A nanobody against a Chloroflexota nucleotidyltransferase domain-containing protein

The surface this nanobody covers is formed by a helix near the N-terminus of the target, a strand near its C-terminus, and the loop that follows the strand. It mixes hydrophobic side chains with charged ones. The target is a nucleotidyltransferase domain-containing protein from Chloroflexota, and the sequence shown may be just one domain of it. All structures and outcomes here are computed rather than measured, with each effect judged by comparing predicted interfaces.

Target sequence: MTTEREAQLEALLRTLIERVKPEKVVLFGSYADDTATPQSDIDLLVILESDLRRDRRQEMISRALRPRRVPVDILAYTPAEVETCMANPASFVRHILTTGKIIYERHTERMVGESMG

Starting nanobody: QVQLVESGGGSVQAGGSLRLSCVASGDTSRLLLMGWFRQAPGKEREGVAALSARDLSTYYADSVKGRFTVSLDNAKNTVYLQMNSLKPEDTALYYCAAADFRVYFPLSPFFYEYWGQGTQVTVSA

A model of the two together, with the target as the first chain:
């Protein structure tokens, strides 16, 4: 990924964290596999708790990211929906989570080694 | 809720070594990312090294690769920065920082939530 593309992704991630407060963000598609062109979208899977329908979540997140300098496609799933997707080998979301790049993840588990004493 | 205290700074001649320590206290169980940053007079704060506490992956600025090593002692909640082959351009105020999440940009100060007060490193020619 080029320095310019990394700067664009970093700026987008800053806005996403500030305004949406997701639990996890996964980069996929051409930006994740270094095949992006100037016309390529940034493809993000955003995992967050929400009572909204998925299409409403995606719209809300897309609006929160405006104004944008690059096109962005958003998939927005809850942790419970992700769990269902992971049980299905044919799921596109499962494919994203197994092949994509985690670019942000909140975690509440203890630090490595803490439970060993 | 997390406090970070740096130590180990000082003055050294070029080619010398220093080891910085950062002790974390408070609610440290949720920390996932720990890093070292530095700021020289008239320059912006820049990332030097970072460590993911979950899998112990390390990240370094190009300017320090091969010379600096970041490490973690979980039992003491202490992160270290071993600085070898020091150069005058390494002169800066060094900060320890931490976050309770991981991020693709571990050397970007924007993503860090907790900061120490800093420890001065001065490298003379």

Residues are numbered sequentially along each chain, not by an antibody convention. In the starting model, CDR3 makes most of the contacts. Its F105, S108, F110 and F111 face the target helix, while its F101, R102 and Y104 run along the target strand. Binder L32 in CDR1 rests against target H107, and binder R54 in CDR2 forms a salt bridge with target E105. Every substitution is made in the binder, on the current lead, which at first is the starting nanobody.

Mutant 1. V103L, in CDR3, is predicted to impair binding severely. The original valine only grazes target L13, I103 and Y104, yet with leucine the model finds no reliable placement for the binder. Leucine is longer and lacks valine's β-branch, so it may crowd the site or disturb the neighbouring backbone that pairs with the target strand. Valine stays.

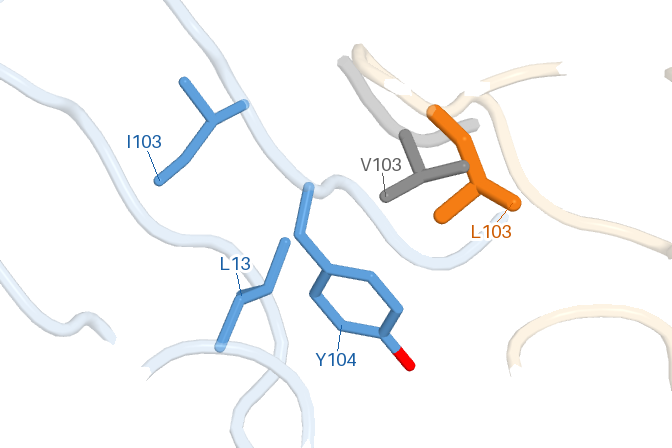
V103L beside target L13, I103 and Y104, with the old side chain in gray, the new one in orange and target residues in blue. Throughout, dashed lines are the polar contacts of just the one model drawn; the discussion ignores those that don't recur across predictions.

Mutant 2. D55I leaves predicted binding unchanged. Neither aspartate nor isoleucine makes a lasting contact with the target from this CDR2 position, which probably explains why even a swap from charged to hydrophobic matters so little. The substitution is not kept.

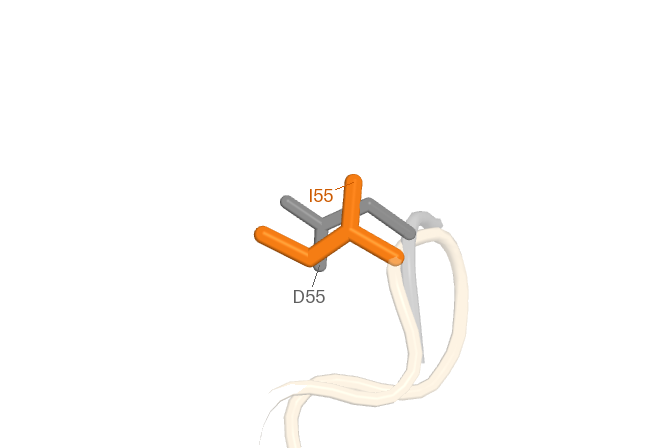
D55I, with no target residue near enough to be drawn.

Mutant 3. S29Q, in CDR1, comes out level in the prediction. Serine brushes target R110, and the longer glutamine finds no stable partner. So marginal a contact seems to cost nothing when lost, and the current lead stands.

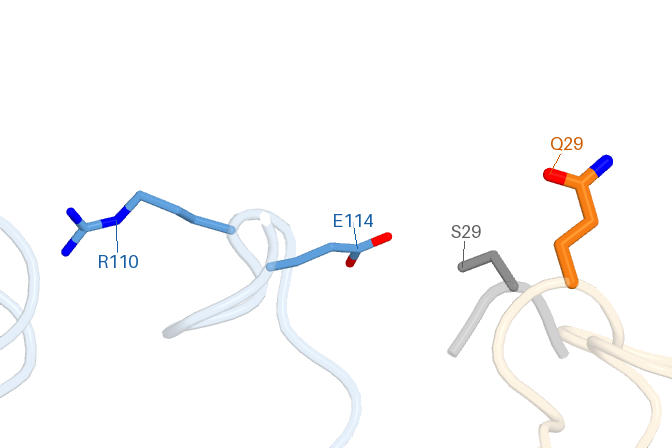
S29Q with target R110 and E114.

Mutant 4. L31S performs about as well as the current lead in silico. This CDR1 position has no persistent target contact with either residue, so removing the hydrophobic side chain takes no evident packing from the interface. Leucine is retained.

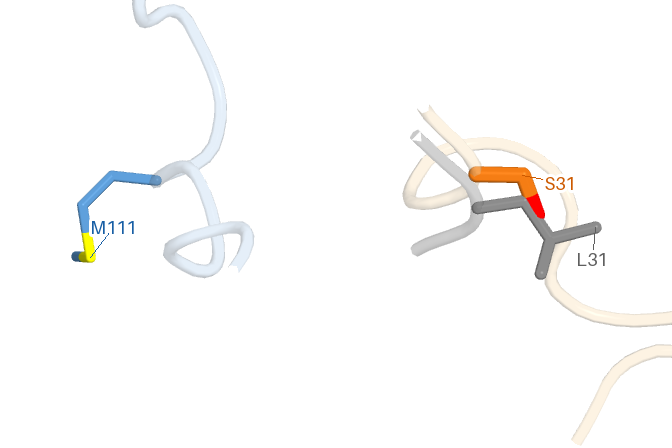
L31S with target M111.

Mutant 5. With F105R, in CDR3, predicted binding is essentially unchanged. Phenylalanine lies against E6, L9, E10 and L13 of the target helix, whereas arginine just reaches E6. Elsewhere, binder F101 gains packing on target I17 and binder Y104 on target L13, while binder R30 approaches the like charge of target R106. The new packing may make up for the lost ring, but with no net gain the substitution is dropped.

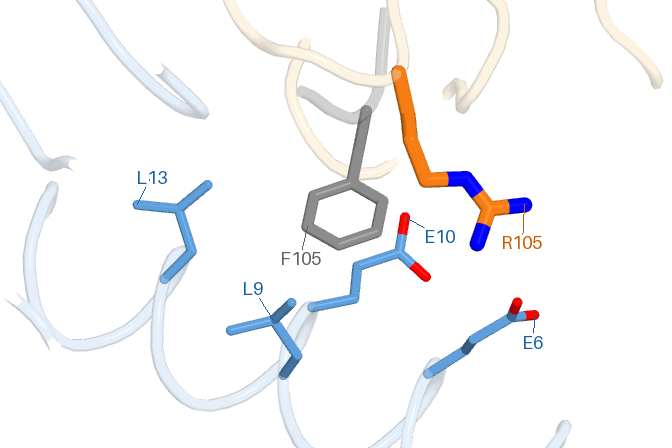
F105R with target E6, L9, E10 and L13.

Mutant 6. F111I, also in CDR3, falls far behind in the prediction. Phenylalanine spans target E10, L13, R14 and I17, across two turns of the helix, and with isoleucine no dependable complex is modelled. Hydrophobicity alone appears insufficient here: a shorter, branched side chain probably cannot cover the surface that the flat ring does. Phenylalanine stays.

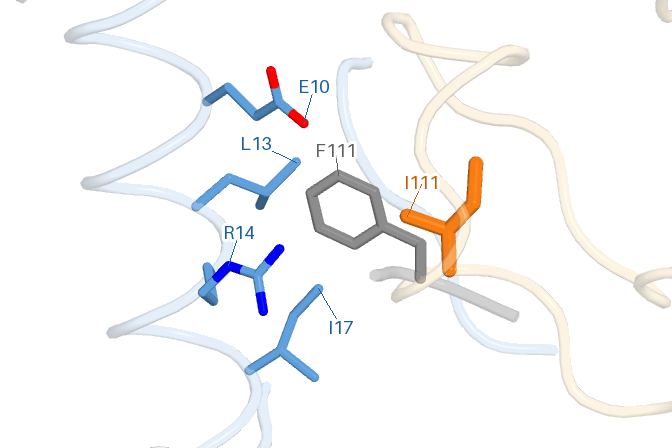
F111I with target E10, L13, R14 and I17.

Mutant 7. F101R/F110L underperforms by a wide margin in silico. In the current lead, binder F101 packs against target Y104 and R106, and binder F110 against target R14. The mutant has no well-defined binding mode. An arginine near target R106 could be repelled, and leucine offers target R14 no aromatic face, but the two effects cannot be separated. Both substitutions are discarded.

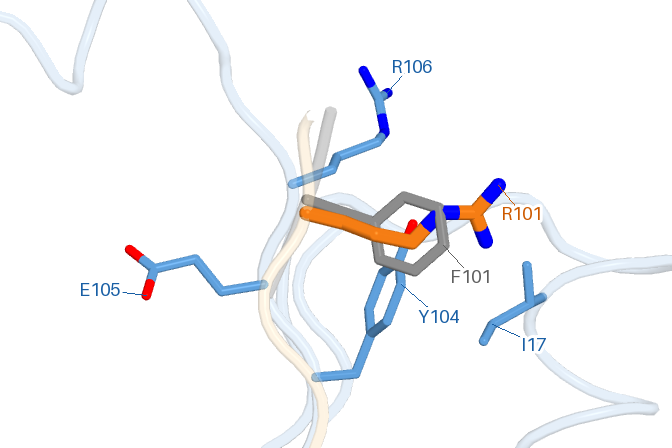
F101R, one of the two substitutions, with target I17, Y104, E105 and R106.

Mutant 8. T28V, in CDR1, makes no appreciable difference to predicted binding. Threonine and valine are similar in shape, and neither holds a contact with the target. The binder shifts, bringing its R30 near the like-charged target R106, with no apparent net effect. The current lead is unchanged.

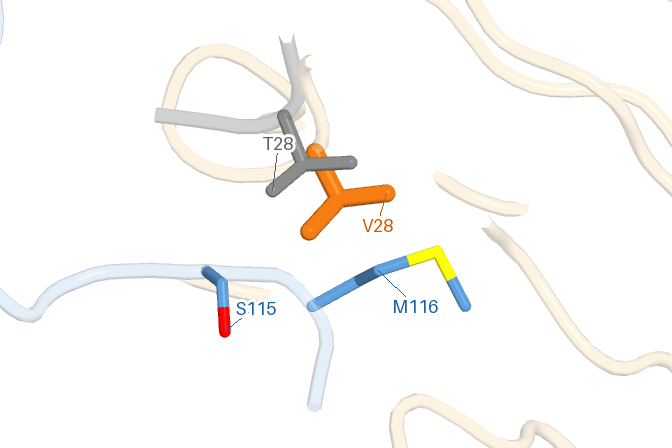
T28V with target S115 and M116.

Mutant 9. For L32I/F111T, predicted binding is sharply reduced. Binder L32 had rested on target H107 and binder F111 on the helix, and the model can no longer position the nanobody with any certainty. Since F111I alone had a similar effect, loss of the ring is a plausible cause, although L32I is never tested separately and may contribute. Neither is kept.

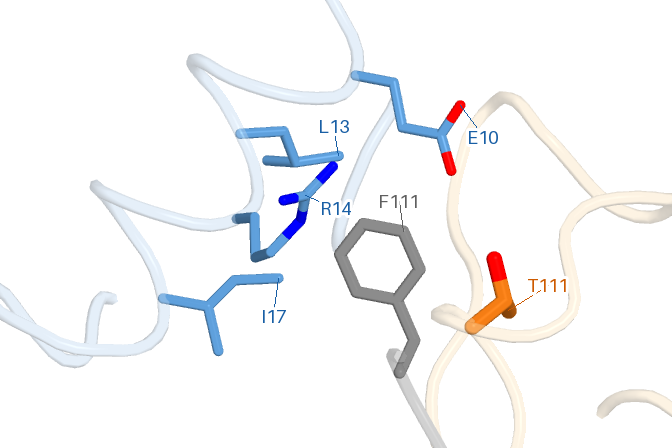
F111T, one of the two substitutions, with target E10, L13, R14 and I17.

Mutant 10. D100E, in CDR3, is predicted to improve binding. Aspartate sits at the edge of contact with target R106 and H107, while the glutamate forms a backbone-to-backbone hydrogen bond with H107. The charge is the same and the new bond does not use the side chain, so the extra methylene may act indirectly by letting the loop settle against the target. This mutant becomes the current lead.

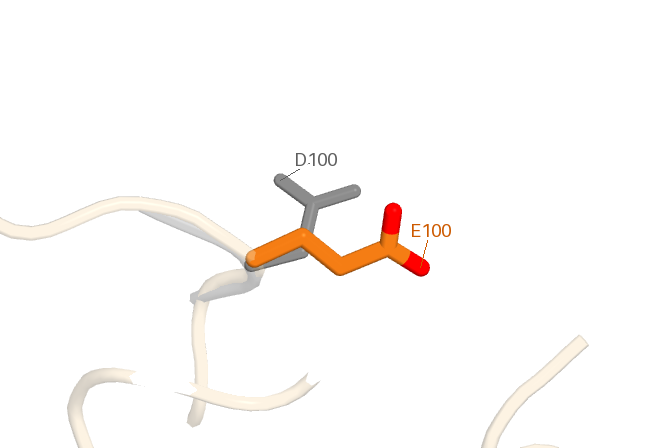
D100E, with no target residue close enough to appear.

Mutant 11. R102W outperforms the current lead in silico. Arginine makes both a salt bridge and a backbone hydrogen bond with target E105. Tryptophan keeps the backbone bond and gives up the salt bridge, packing instead against target I102 and I103. The binder also moves: its R30 gains a hydrogen bond to target H107 and its V103 packs on target L13, while its E100 loses the backbone bond to H107. Covering the hydrophobic strand residues with a broad ring seems to be worth more than the ion pair, and the substitution is carried forward.

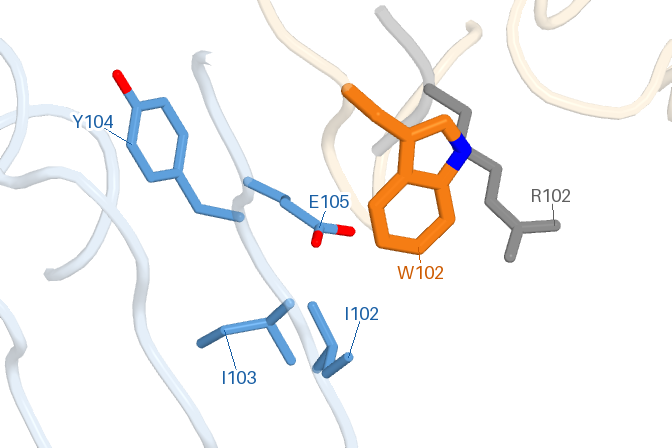
R102W with target I102, I103, Y104 and E105.

Mutant 12. Y104R/S108D, a pair in CDR3, comes out ahead in the prediction. At binder position 104, arginine preserves tyrosine's packing and backbone hydrogen bond with target I103, loses the contact with target K101, and adds a salt bridge to target E6. At binder position 108, serine's hydrogen bond to target E10 gives way to a salt bridge between aspartate and target R14, although the aspartate also lies against the like-charged E10. Elsewhere, binder L72 gains packing on target M116, while binder R30 loses its bond to target H107 and binder F105 its contact with target E6. Matching the charges of the helix is a likely source of the gain, but neither substitution can be credited alone. Both enter the current lead.

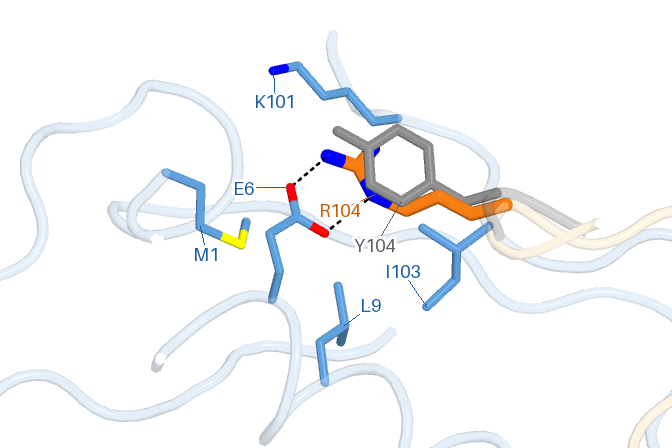
Y104R, one of the two substitutions, with target M1, E6, L9, K101 and I103.

Mutant 13. S29Y is neutral for predicted binding. In the current lead, this CDR1 serine shares a hydrogen bond involving the backbone with target R110, which tyrosine only skims. As with S29Q, a larger side chain gains nothing, suggesting that this edge of the interface contributes little. Serine stays.

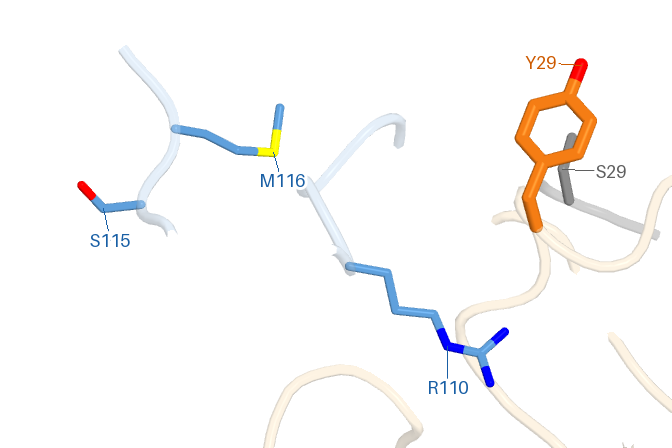
S29Y with target R110, S115 and M116.

Mutant 14. L31V/F105M is predicted to impair binding greatly. Binder L31 now packs on target M116 and has a backbone hydrogen bond to target R110, and valine keeps only the packing. At binder position 105, methionine retains phenylalanine's contacts with target E10 and L13 but loses L9. Binder D108 also stops packing on target E10. These modest losses do not readily explain so large a drop, especially as L31S and F105R were each tolerated in the starting design. The pair is rejected, with the cause unresolved.

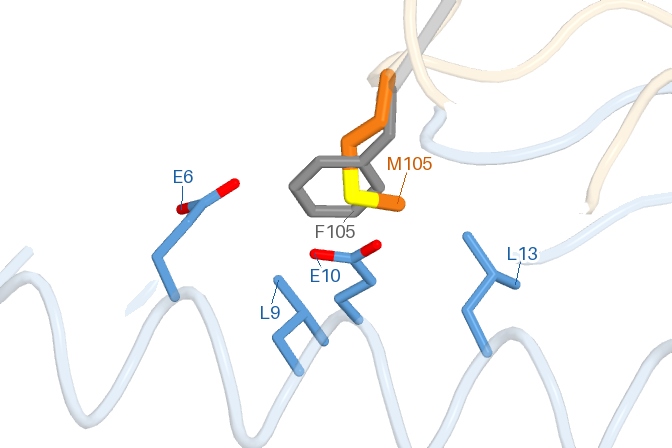
F105M, one of the two substitutions, with target E6, L9, E10 and L13.

Mutant 15. R104Q underperforms the current lead in silico. Glutamine maintains the packing and backbone hydrogen bond with target I103 but, being neutral, cannot form the salt bridge to target E6. Because that is the only contact lost, the result suggests that the positive charge contributes in its own right. Arginine is retained.

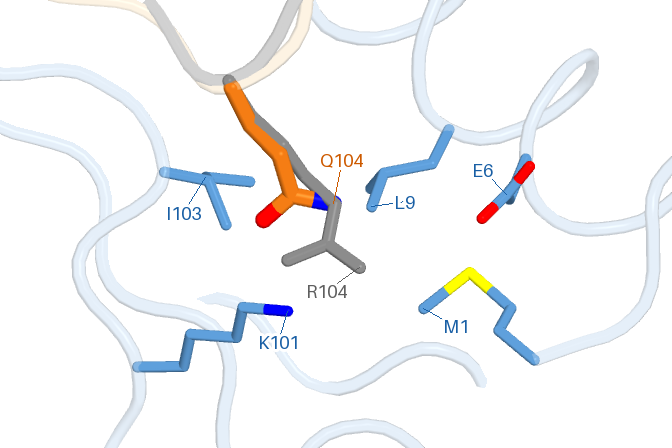
R104Q with target M1, E6, L9, K101 and I103.

Mutant 16. With F101A, in CDR3, predicted binding is improved. Phenylalanine contacts target I17, Y104 and R106, and alanine still touches the latter two. The binder shifts, restoring the hydrogen bond from its R30 to target H107, while binder L72 leaves target M116 and binder V103 leaves target L13. The contacts alone do not account for the gain, though removing the ring may let the loop seat more comfortably. The substitution is kept.

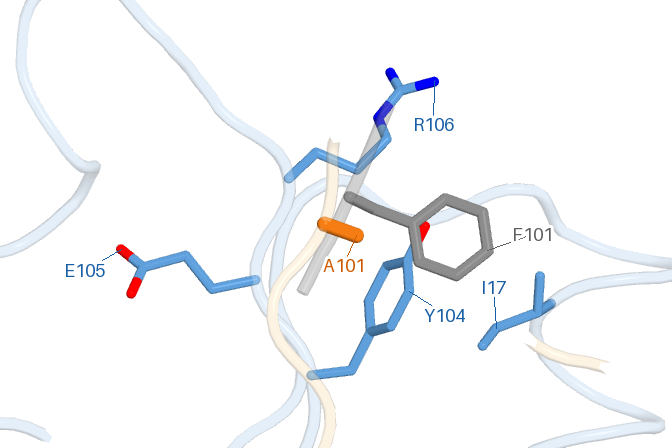
F101A with target I17, Y104, E105 and R106.

The best design overall is mutant 16, which carries D100E/F101A/R102W/Y104R/S108D, all in CDR3. It far outperforms the starting nanobody in silico, and its interface is modelled with confidence. In this model, the backbone bond between binder E100 and target H107 is present again, and binder V103 packs on target Y104.

Final nanobody: QVQLVESGGGSVQAGGSLRLSCVASGDTSRLLLMGWFRQAPGKEREGVAALSARDLSTYYADSVKGRFTVSLDNAKNTVYLQMNSLKPEDTALYYCAAAEAWVRFPLDPFFYEYWGQGTQVTVSA

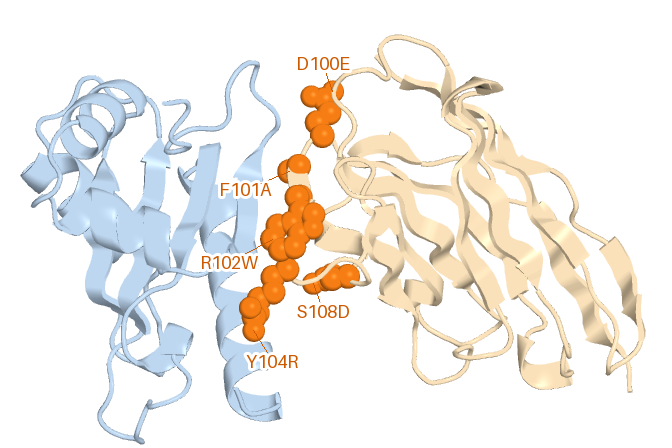
The final complex, with the target in pale blue, the binder in pale orange and the side chains that differ from the start as orange spheres.

Against this target, the predictions favor a CDR3 that grips the strand and the helix together. Along the strand and the loop beyond it, binder positions 100, 102 and 104 make backbone hydrogen bonds with target H107, E105 and I103, respectively. The preferred side chains are glutamate at 100, a small residue at 101, tryptophan at 102 to cover target I102 and I103, valine at 103, and arginine at 104 to pair with target E6. Binder R30 and L32 at target H107, and binder R54 at target E105, complete this side of the interface.

On the helix, the predictions favor phenylalanine at binder position 111, lying over target L13, R14 and I17. Binder F105 and F110 add packing and binder D108 pairs with target R14, although the individual need for these three is less well established. The changes to avoid are leucine at 103, loss of the ring at 111, loss of the charge at 104, and the pairs F101R/F110L and L31V/F105M. The single substitutions tried at peripheral binder positions 28, 29, 31 and 55 offer no predicted benefit.